# A nanobody against a bacterial putative pre-16S rRNA nuclease

A tyrosine on a helix, with both an aromatic face and a hydroxyl group to offer, is the landmark of this site on a bacterial putative pre-16S rRNA nuclease. The site spans helices and strands, mixing hydrophobic, polar and charged side chains.

The target sequence: MEEKRILAIDYGSKRIGIAITDPLNMFAYPLTTLSNDSRFFENLKKIIDDYHVIKIIVGTPLKESGESSITSLAVEKFVEELKKKINLPIELIDERYSSEIAKQRIIESVKSKKRRRDKSLIDKNAAAVILEDYMKSL

The starting nanobody: DVQLVESGGGLVQPGGSLRLSCVASGFTFSLVDMGWVRQAPGKGLEWVSEINSEGDADYADSVKGRFAISRDNAKNTLYLQMNRLKPEDTAVYYCARGESLGPGIFYAGQGTQVTVSS

In silico complex, binder last:
Amino acid sequence: MEEKRILAIDYGSKRIGIAITDPLNMFAYPLTTLSNDSRFFENLKKIIDDYHVIKIIVGTPLKESGESSITSLAVEKFVEELKKKINLPIELIDERYSSEIAKQRIIESVKSKKRRRDKSLIDKNAAAVILEDYMKSL
Amino acid sequence: DVQLVESGGGLVQPGGSLRLSCVASGFTFSLVDMGWVRQAPGKGLEWVSEINSEGDADYADSVKGRFAISRDNAKNTLYLQMNRLKPEDTAVYYCARGESLGPGIFYAGQGTQVTVSS
């Protein structure tokens, strides 16, 4: 059976959170957090191949006023580079609160205070929130 | 093709120890979270432990302090050290790739039987 997955990205300046659907595209799972460095696109391509990804969702943080922020501009540049390097459909989704939702999930499910403050855990769970939001809009 | 091959199970008395191993192939092991789930006879799957790509671990309350998960990325191998085993730890233990640690369809190996009995 071919696995045709949807992948979501929570962009950050240092770390990029990755979430992925199950093989039947019913649930979103926090997969991993990658360093935002020169190897990022190489590692992303490995994940795309390993999981047979067919579509990428990227969260974009919009301000209430619609003004661009430093973070919003950084995401725009990231998406431009992603489109050059990855030959898959890429869709943007508004994700203003994904990190706060991810923090709450971690508090409810993880008892170690050190682990609850782990930025890598937060980032991949925020990517899962982004992917869940996308799946609800289908 | 993805393969996860578990080993190290067996029959052990209460209070004993076992070390499970899982050799992975068919994907880039070092980039993803890995973990262990178990299934006791007649029960559903239970999340046991997971370890992220950086080596940070988390555990179910029922095993915390007794089990230790680890990984060797150079060998594509995941480990579970199980100490102070109890009869309620009796289950088939499955190695699982990160996305298989939640609800839904698991991408897991054949499992290794752990039986804790006097």

Residues are numbered sequentially along each chain, not by an antibody scheme, which makes that tyrosine the target's Y51. Nothing here is measured: the structures are computed, and every effect on binding is a judgment drawn from those predictions. Each design is made from the parent sequence, meaning the best one so far.

## Position 32 in CDR1

What does V32I, which adds one carbon to a side chain in the binder's first loop, CDR1, do to the starting design?

It is predicted to strengthen binding. With valine, the nanobody cannot be placed on the target with any confidence. With isoleucine it settles, and binder I32 rests against target L31, I47 and Y51, a hydrophobic patch where a strand meets a helix. The longer side chain plausibly fills this patch better. V32I enters the parent sequence.

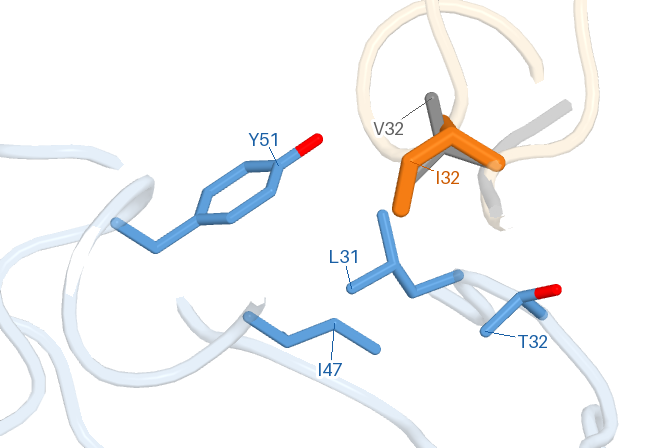
V32I beside target L31, T32, I47 and Y51, with the old side chain in gray, the new one in orange and target residues in blue. The close-ups each come from a single predicted structure, whose polar contacts are dashed; the text counts only contacts that most of the models share.

What if the same position takes an amide, through I32N?

This swap is predicted to weaken binding greatly. Where isoleucine lies against target L31, I47 and Y51, asparagine leaves no reliable complex to inspect. The two residues are similar in size, so the likely trouble is placing a polar group among hydrophobic neighbours. I32 stays.

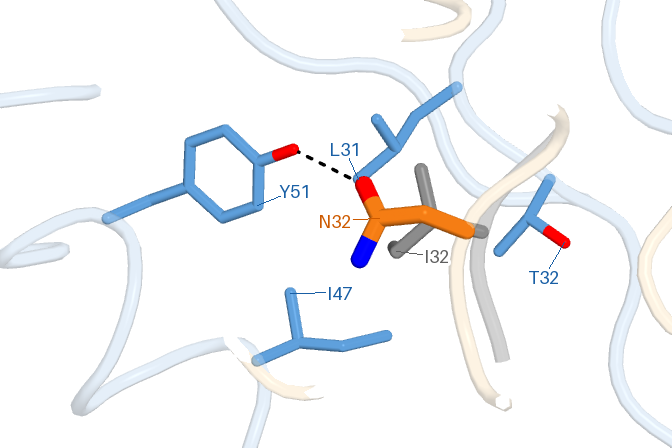
I32N with target L31, T32, I47 and Y51.

## CDR2 and its neighbouring loops

How does a design fare with D58N at the end of CDR2 and G102F in CDR3?

It comes out about level in the prediction. Binder position 58 leans on target R115 as either acid or amide. Binder G102 only grazes target Y29, whereas F102 lays its ring against target P30, and binder N52 gains a hydrogen bond to target S120. These added contacts bring no evident advantage, and neither swap is kept.

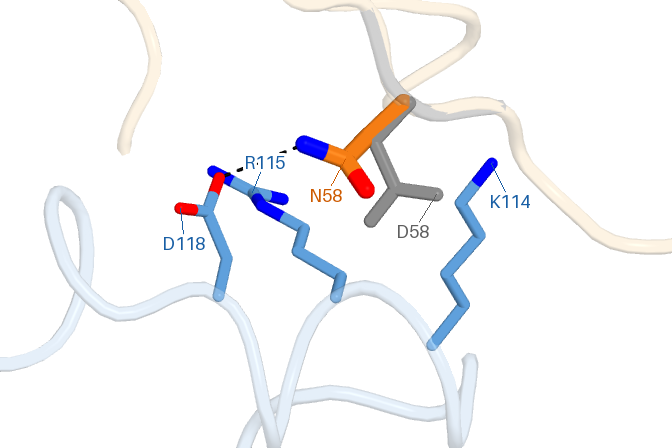
D58N near target K114, R115 and D118, with the old binder overlaid on the new pose.

What follows from pairing L31A in CDR1 with S53E in CDR2?

The pair is predicted to be harmful. Binder L31 makes a backbone hydrogen bond to target T32 and nestles against N43 and K46 on the target helix, while alanine holds no lasting contact. Binder S53 only brushes target T32 and T33, but E53 forms a salt bridge with target R117 in a different pose. The new bridge may fail to repay the loss of leucine, although the two effects cannot be separated. The parent sequence stands.

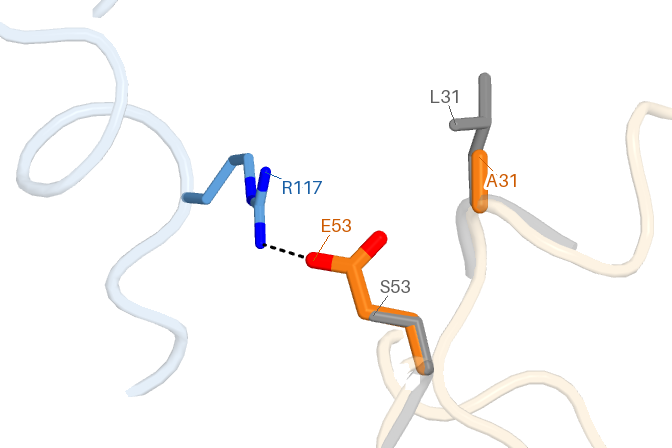
L31A and S53E with target R117, the old binder overlaid on the new pose.

What happens when two binder acids are replaced, through D33M in CDR1 and D56S in CDR2?

The design comes out behind in the prediction. Binder D56 sits near the like charge of target D118, and serine replaces that with a hydrogen bond to D118 and a backbone hydrogen bond to target R115. Meanwhile, binder D33 gives up its salt bridge with target K124, and methionine merely skims target P30, L31, T32 and K124. Since the changes at 56 look favorable, the lost bridge is the likelier cost. Both swaps are dropped.

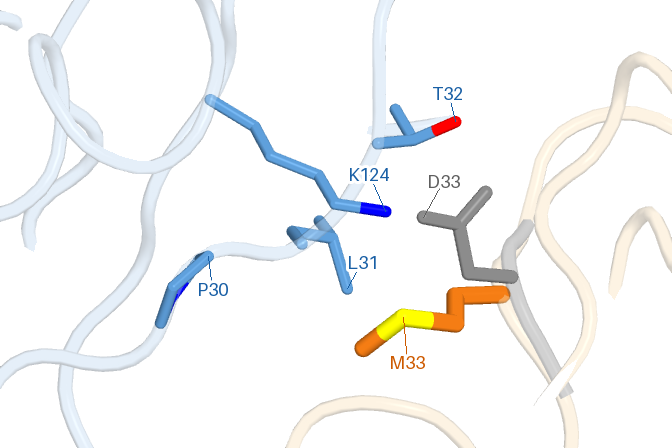
D33M among target P30, L31, T32 and K124.

What is the effect of giving CDR3 a ring with G104H?

It is predicted to be harmless, with no clear gain. Glycine hardly reaches target Y29, while histidine rests on target F27 and Y29 and makes a backbone hydrogen bond to Y29. The contacts alone do not explain why this earns nothing. The parent sequence keeps G104.

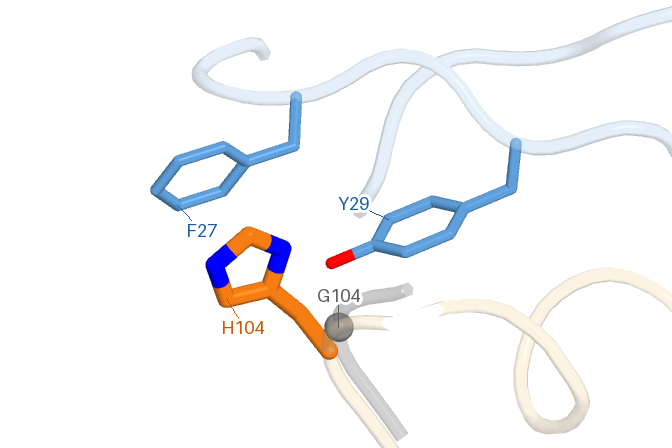
G104H beside target F27 and Y29.

How does the prediction respond to S53M in CDR2?

Predicted binding is essentially unchanged. Serine makes only glancing contact with target T32 and T33, and the longer methionine reaches L34 on the same strand. There seems to be room for a hydrophobic side chain here, but little reward for it. The swap is not carried forward.

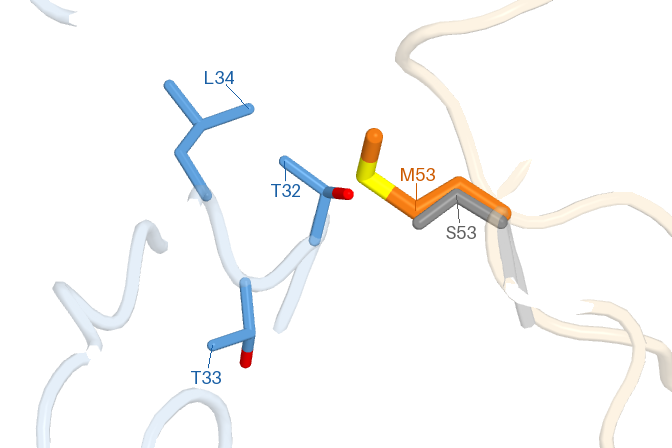
S53M alongside target T32, T33 and L34.

## CDR1 and CDR3

What comes of I32T in CDR1 together with F106W in CDR3?

The combination is predicted to be very harmful. Binder I32 had been seated on target L31, I47 and Y51, binder F106 had no consistent target contact, and the new design has no trustworthy pose. Threonine is branched like isoleucine but shorter and polar. A poor fit to the patch would agree with the results for valine and asparagine, though F106W may contribute. Neither swap is retained.

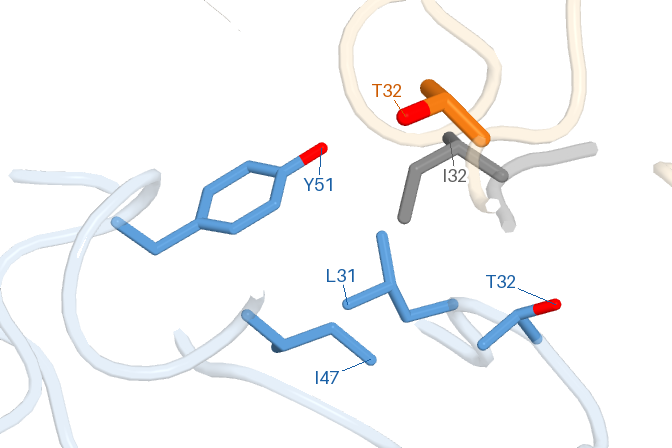
I32T with target L31, T32, I47 and Y51.

What does the single CDR1 swap L31Q do?

It is predicted to weaken binding sharply. Binder L31 supplies a backbone hydrogen bond to target T32 and lies against target N43 and K46; with glutamine, no dependable placement emerges. Glutamine could make the same backbone bond, so the side chain is probably what matters. Together with the alanine design, this suggests a need for nonpolar bulk. Leucine remains.

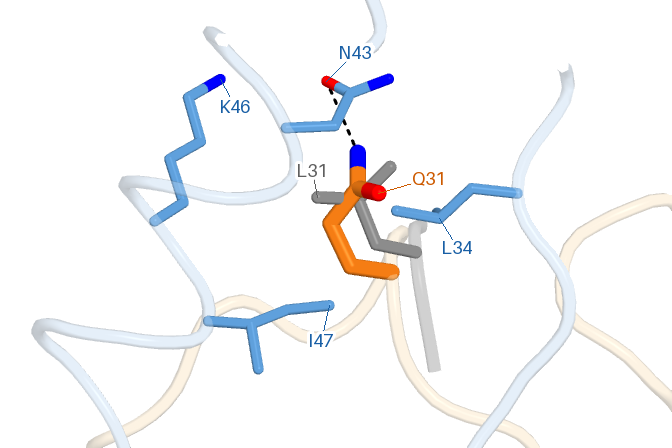
L31Q near target L34, N43, K46 and I47.

How do the adjacent CDR3 swaps G102Y and P103G fare?

Together they are predicted to be helpful. In place of glycine's faint contact with target Y29, binder Y102 sits on target P30 and hydrogen-bonds to target K124. Position 103 loses most of proline's contact with Y29. Elsewhere, binder L31 gains contact with target I47, and binder D61 leaves target K111.

Phenylalanine at 102 also reached P30 in a design that came out level, so the tyrosine hydroxyl may make the difference. Glycine at 103 may also free the loop to position the ring, and no design separates these ideas. Both swaps join the parent sequence.

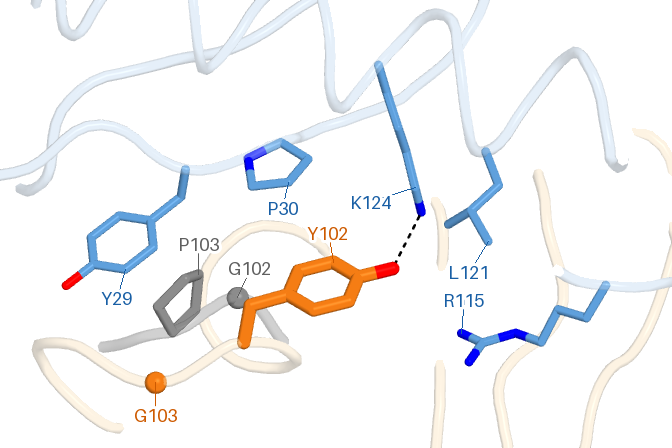
G102Y and P103G with target Y29, P30, R115, L121 and K124.

What about two conservative swaps, T28N in CDR1 and E99D in CDR3?

The design is roughly tied with the parent sequence in the prediction. Binder N28 preserves threonine's contact with target K46 and its backbone and side-chain hydrogen bonds to target D50, and also presses against D50. Binder D99 keeps the salt bridge to target R5 and the hydrogen bond to target Y51, while trading contact with target Y29 for I20 and L31. Binder I32 slips off Y51. The preserved polar bonds may explain the tolerance. T28 and E99 are kept.

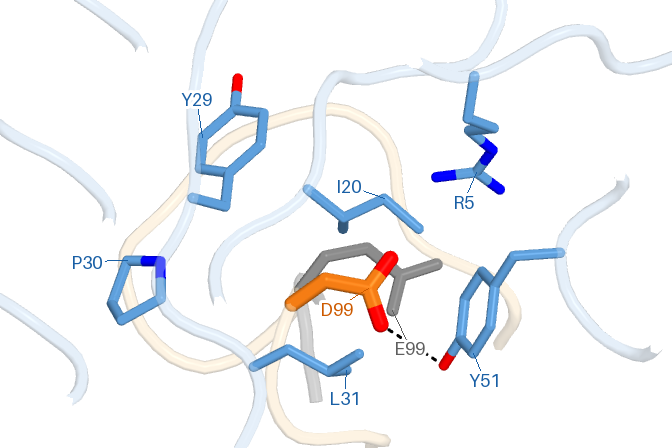
E99D among target R5, I20, Y29, P30, L31 and Y51.

What happens with a tryptophan in each loop, D33W and G103W?

This design comes out far behind in the prediction. Binder D33 touches and hydrogen-bonds to target T32 and pairs with the charge of K124. W33 spreads over target T32, S120, L121 and K124 but makes neither polar bond. W103 lies on target D22 and Y29, where glycine scarcely met Y29.

The pose shifts: binder E99 gains contact with target L31, but binder F27 leaves target D50, and binder I32 leaves target I47 and Y51. The added bulk, at either position, may lever CDR1 out of its seat. The parent sequence is unchanged.

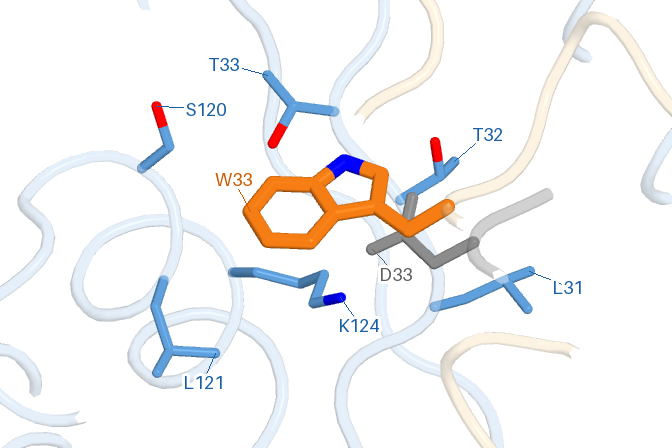
D33W with target L31, T32, T33, S120, L121 and K124.

## CDR1 and the end of CDR2

How does L31Q behave in the present parent sequence, accompanied by D58Q?

The pair is predicted to weaken binding severely. Binder L31 had its backbone bond to target T32 and contacts with target L34, N43, K46 and I47, while binder D58 lay against target R115 in a salt bridge. With the two glutamines, the complex is too uncertain to read. L31Q alone had the same effect earlier, so it is probably sufficient here. Both swaps are set aside.

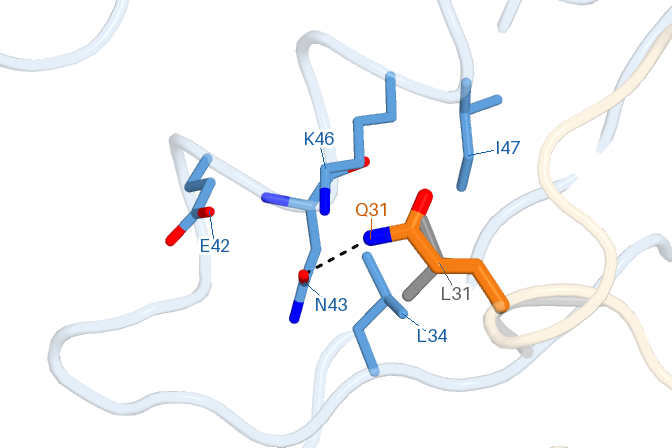
L31Q beside target L34, E42, N43, K46 and I47.

What results from changing both ends of CDR1, with F27P and D33Y?

These swaps are predicted to be harmful. Proline retains phenylalanine's contact with target D50. Binder Y33 covers target P30, L31 and T32, bonds backbone to backbone with target L31 and hydrogen-bonds to target T33, but aspartate's bond to T32 and bridge to K124 are gone. Binder T28 gains packing against target I47 and D50 while losing its backbone bond to D50, and binder I32 comes away from target I47 and Y51. The new contacts apparently do not make up for these losses, though proline could share the blame. Neither swap is adopted.

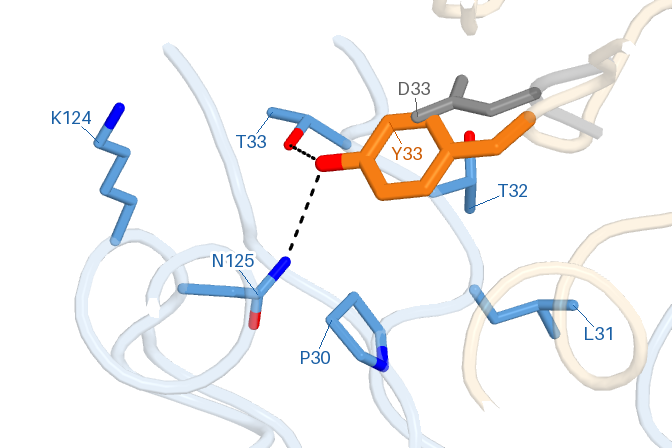
D33Y among target P30, L31, T32, T33, K124 and N125.

What do S53T and D58N do together in CDR2?

They come out ahead in the prediction. Threonine, like serine, only brushes target T32 and T33. Binder N58 gives up aspartate's packing and salt bridge with target R115 and just grazes target D118. Removing a negative charge near D118 might help, but the contacts do not explain the gain, and neither swap can take sole credit. Both are carried forward.

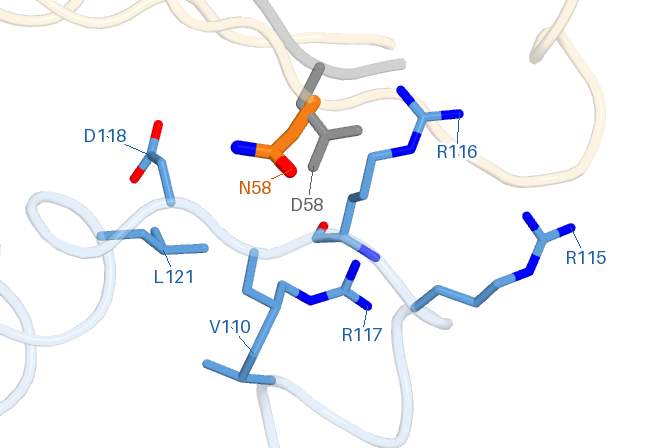
D58N with target V110, R115, R116, R117, D118 and L121.

## The whole interface

The best design carries V32I, S53T, D58N, G102Y and P103G. It comes out far ahead of the start in the prediction, with a moderately confident interface.

Its sequence: DVQLVESGGGLVQPGGSLRLSCVASGFTFSLIDMGWVRQAPGKGLEWVSEINTEGDANYADSVKGRFAISRDNAKNTLYLQMNRLKPEDTAVYYCARGESLYGGIFYAGQGTQVTVSS

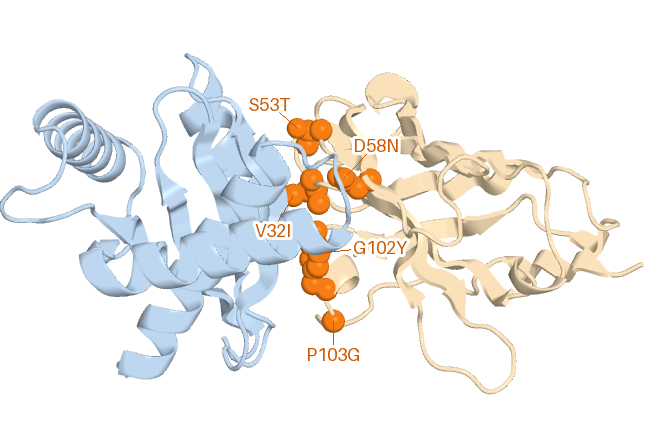
The final complex, with the target in pale blue, the binder in pale orange and side chains that differ from the start as orange spheres.

The predictions favor a hydrophobic centre in CDR1: leucine at binder position 31 against target N43, K46 and I47, and isoleucine at 32 against target L31, I47 and Y51. Single swaps support both choices. Beside them, aspartate at 33 appears preferred for bonding to target T32 and K124, although every replacement came with a second swap.

Polar partners surround this centre in the model. Target K124 also meets binder E50 and Y102, whose ring rests on target P30. An acid at binder 99 links target R5 and Y51, and a small hydrogen-bonding residue at 28 engages target D50. Binder E54 and R97 hydrogen-bond to target S35 and Y51 respectively, but their importance is untested. Y102 with G103, and T53 with N58, are favored as pairs.

The predictions argue against polar or smaller residues at binder 31 and 32, and against trading the acid at 33 for bulk. Extra contact from large side chains at 53 or 104 earns little, and designs that draw binder I32 away from both target I47 and Y51 fall behind despite the other contacts they add.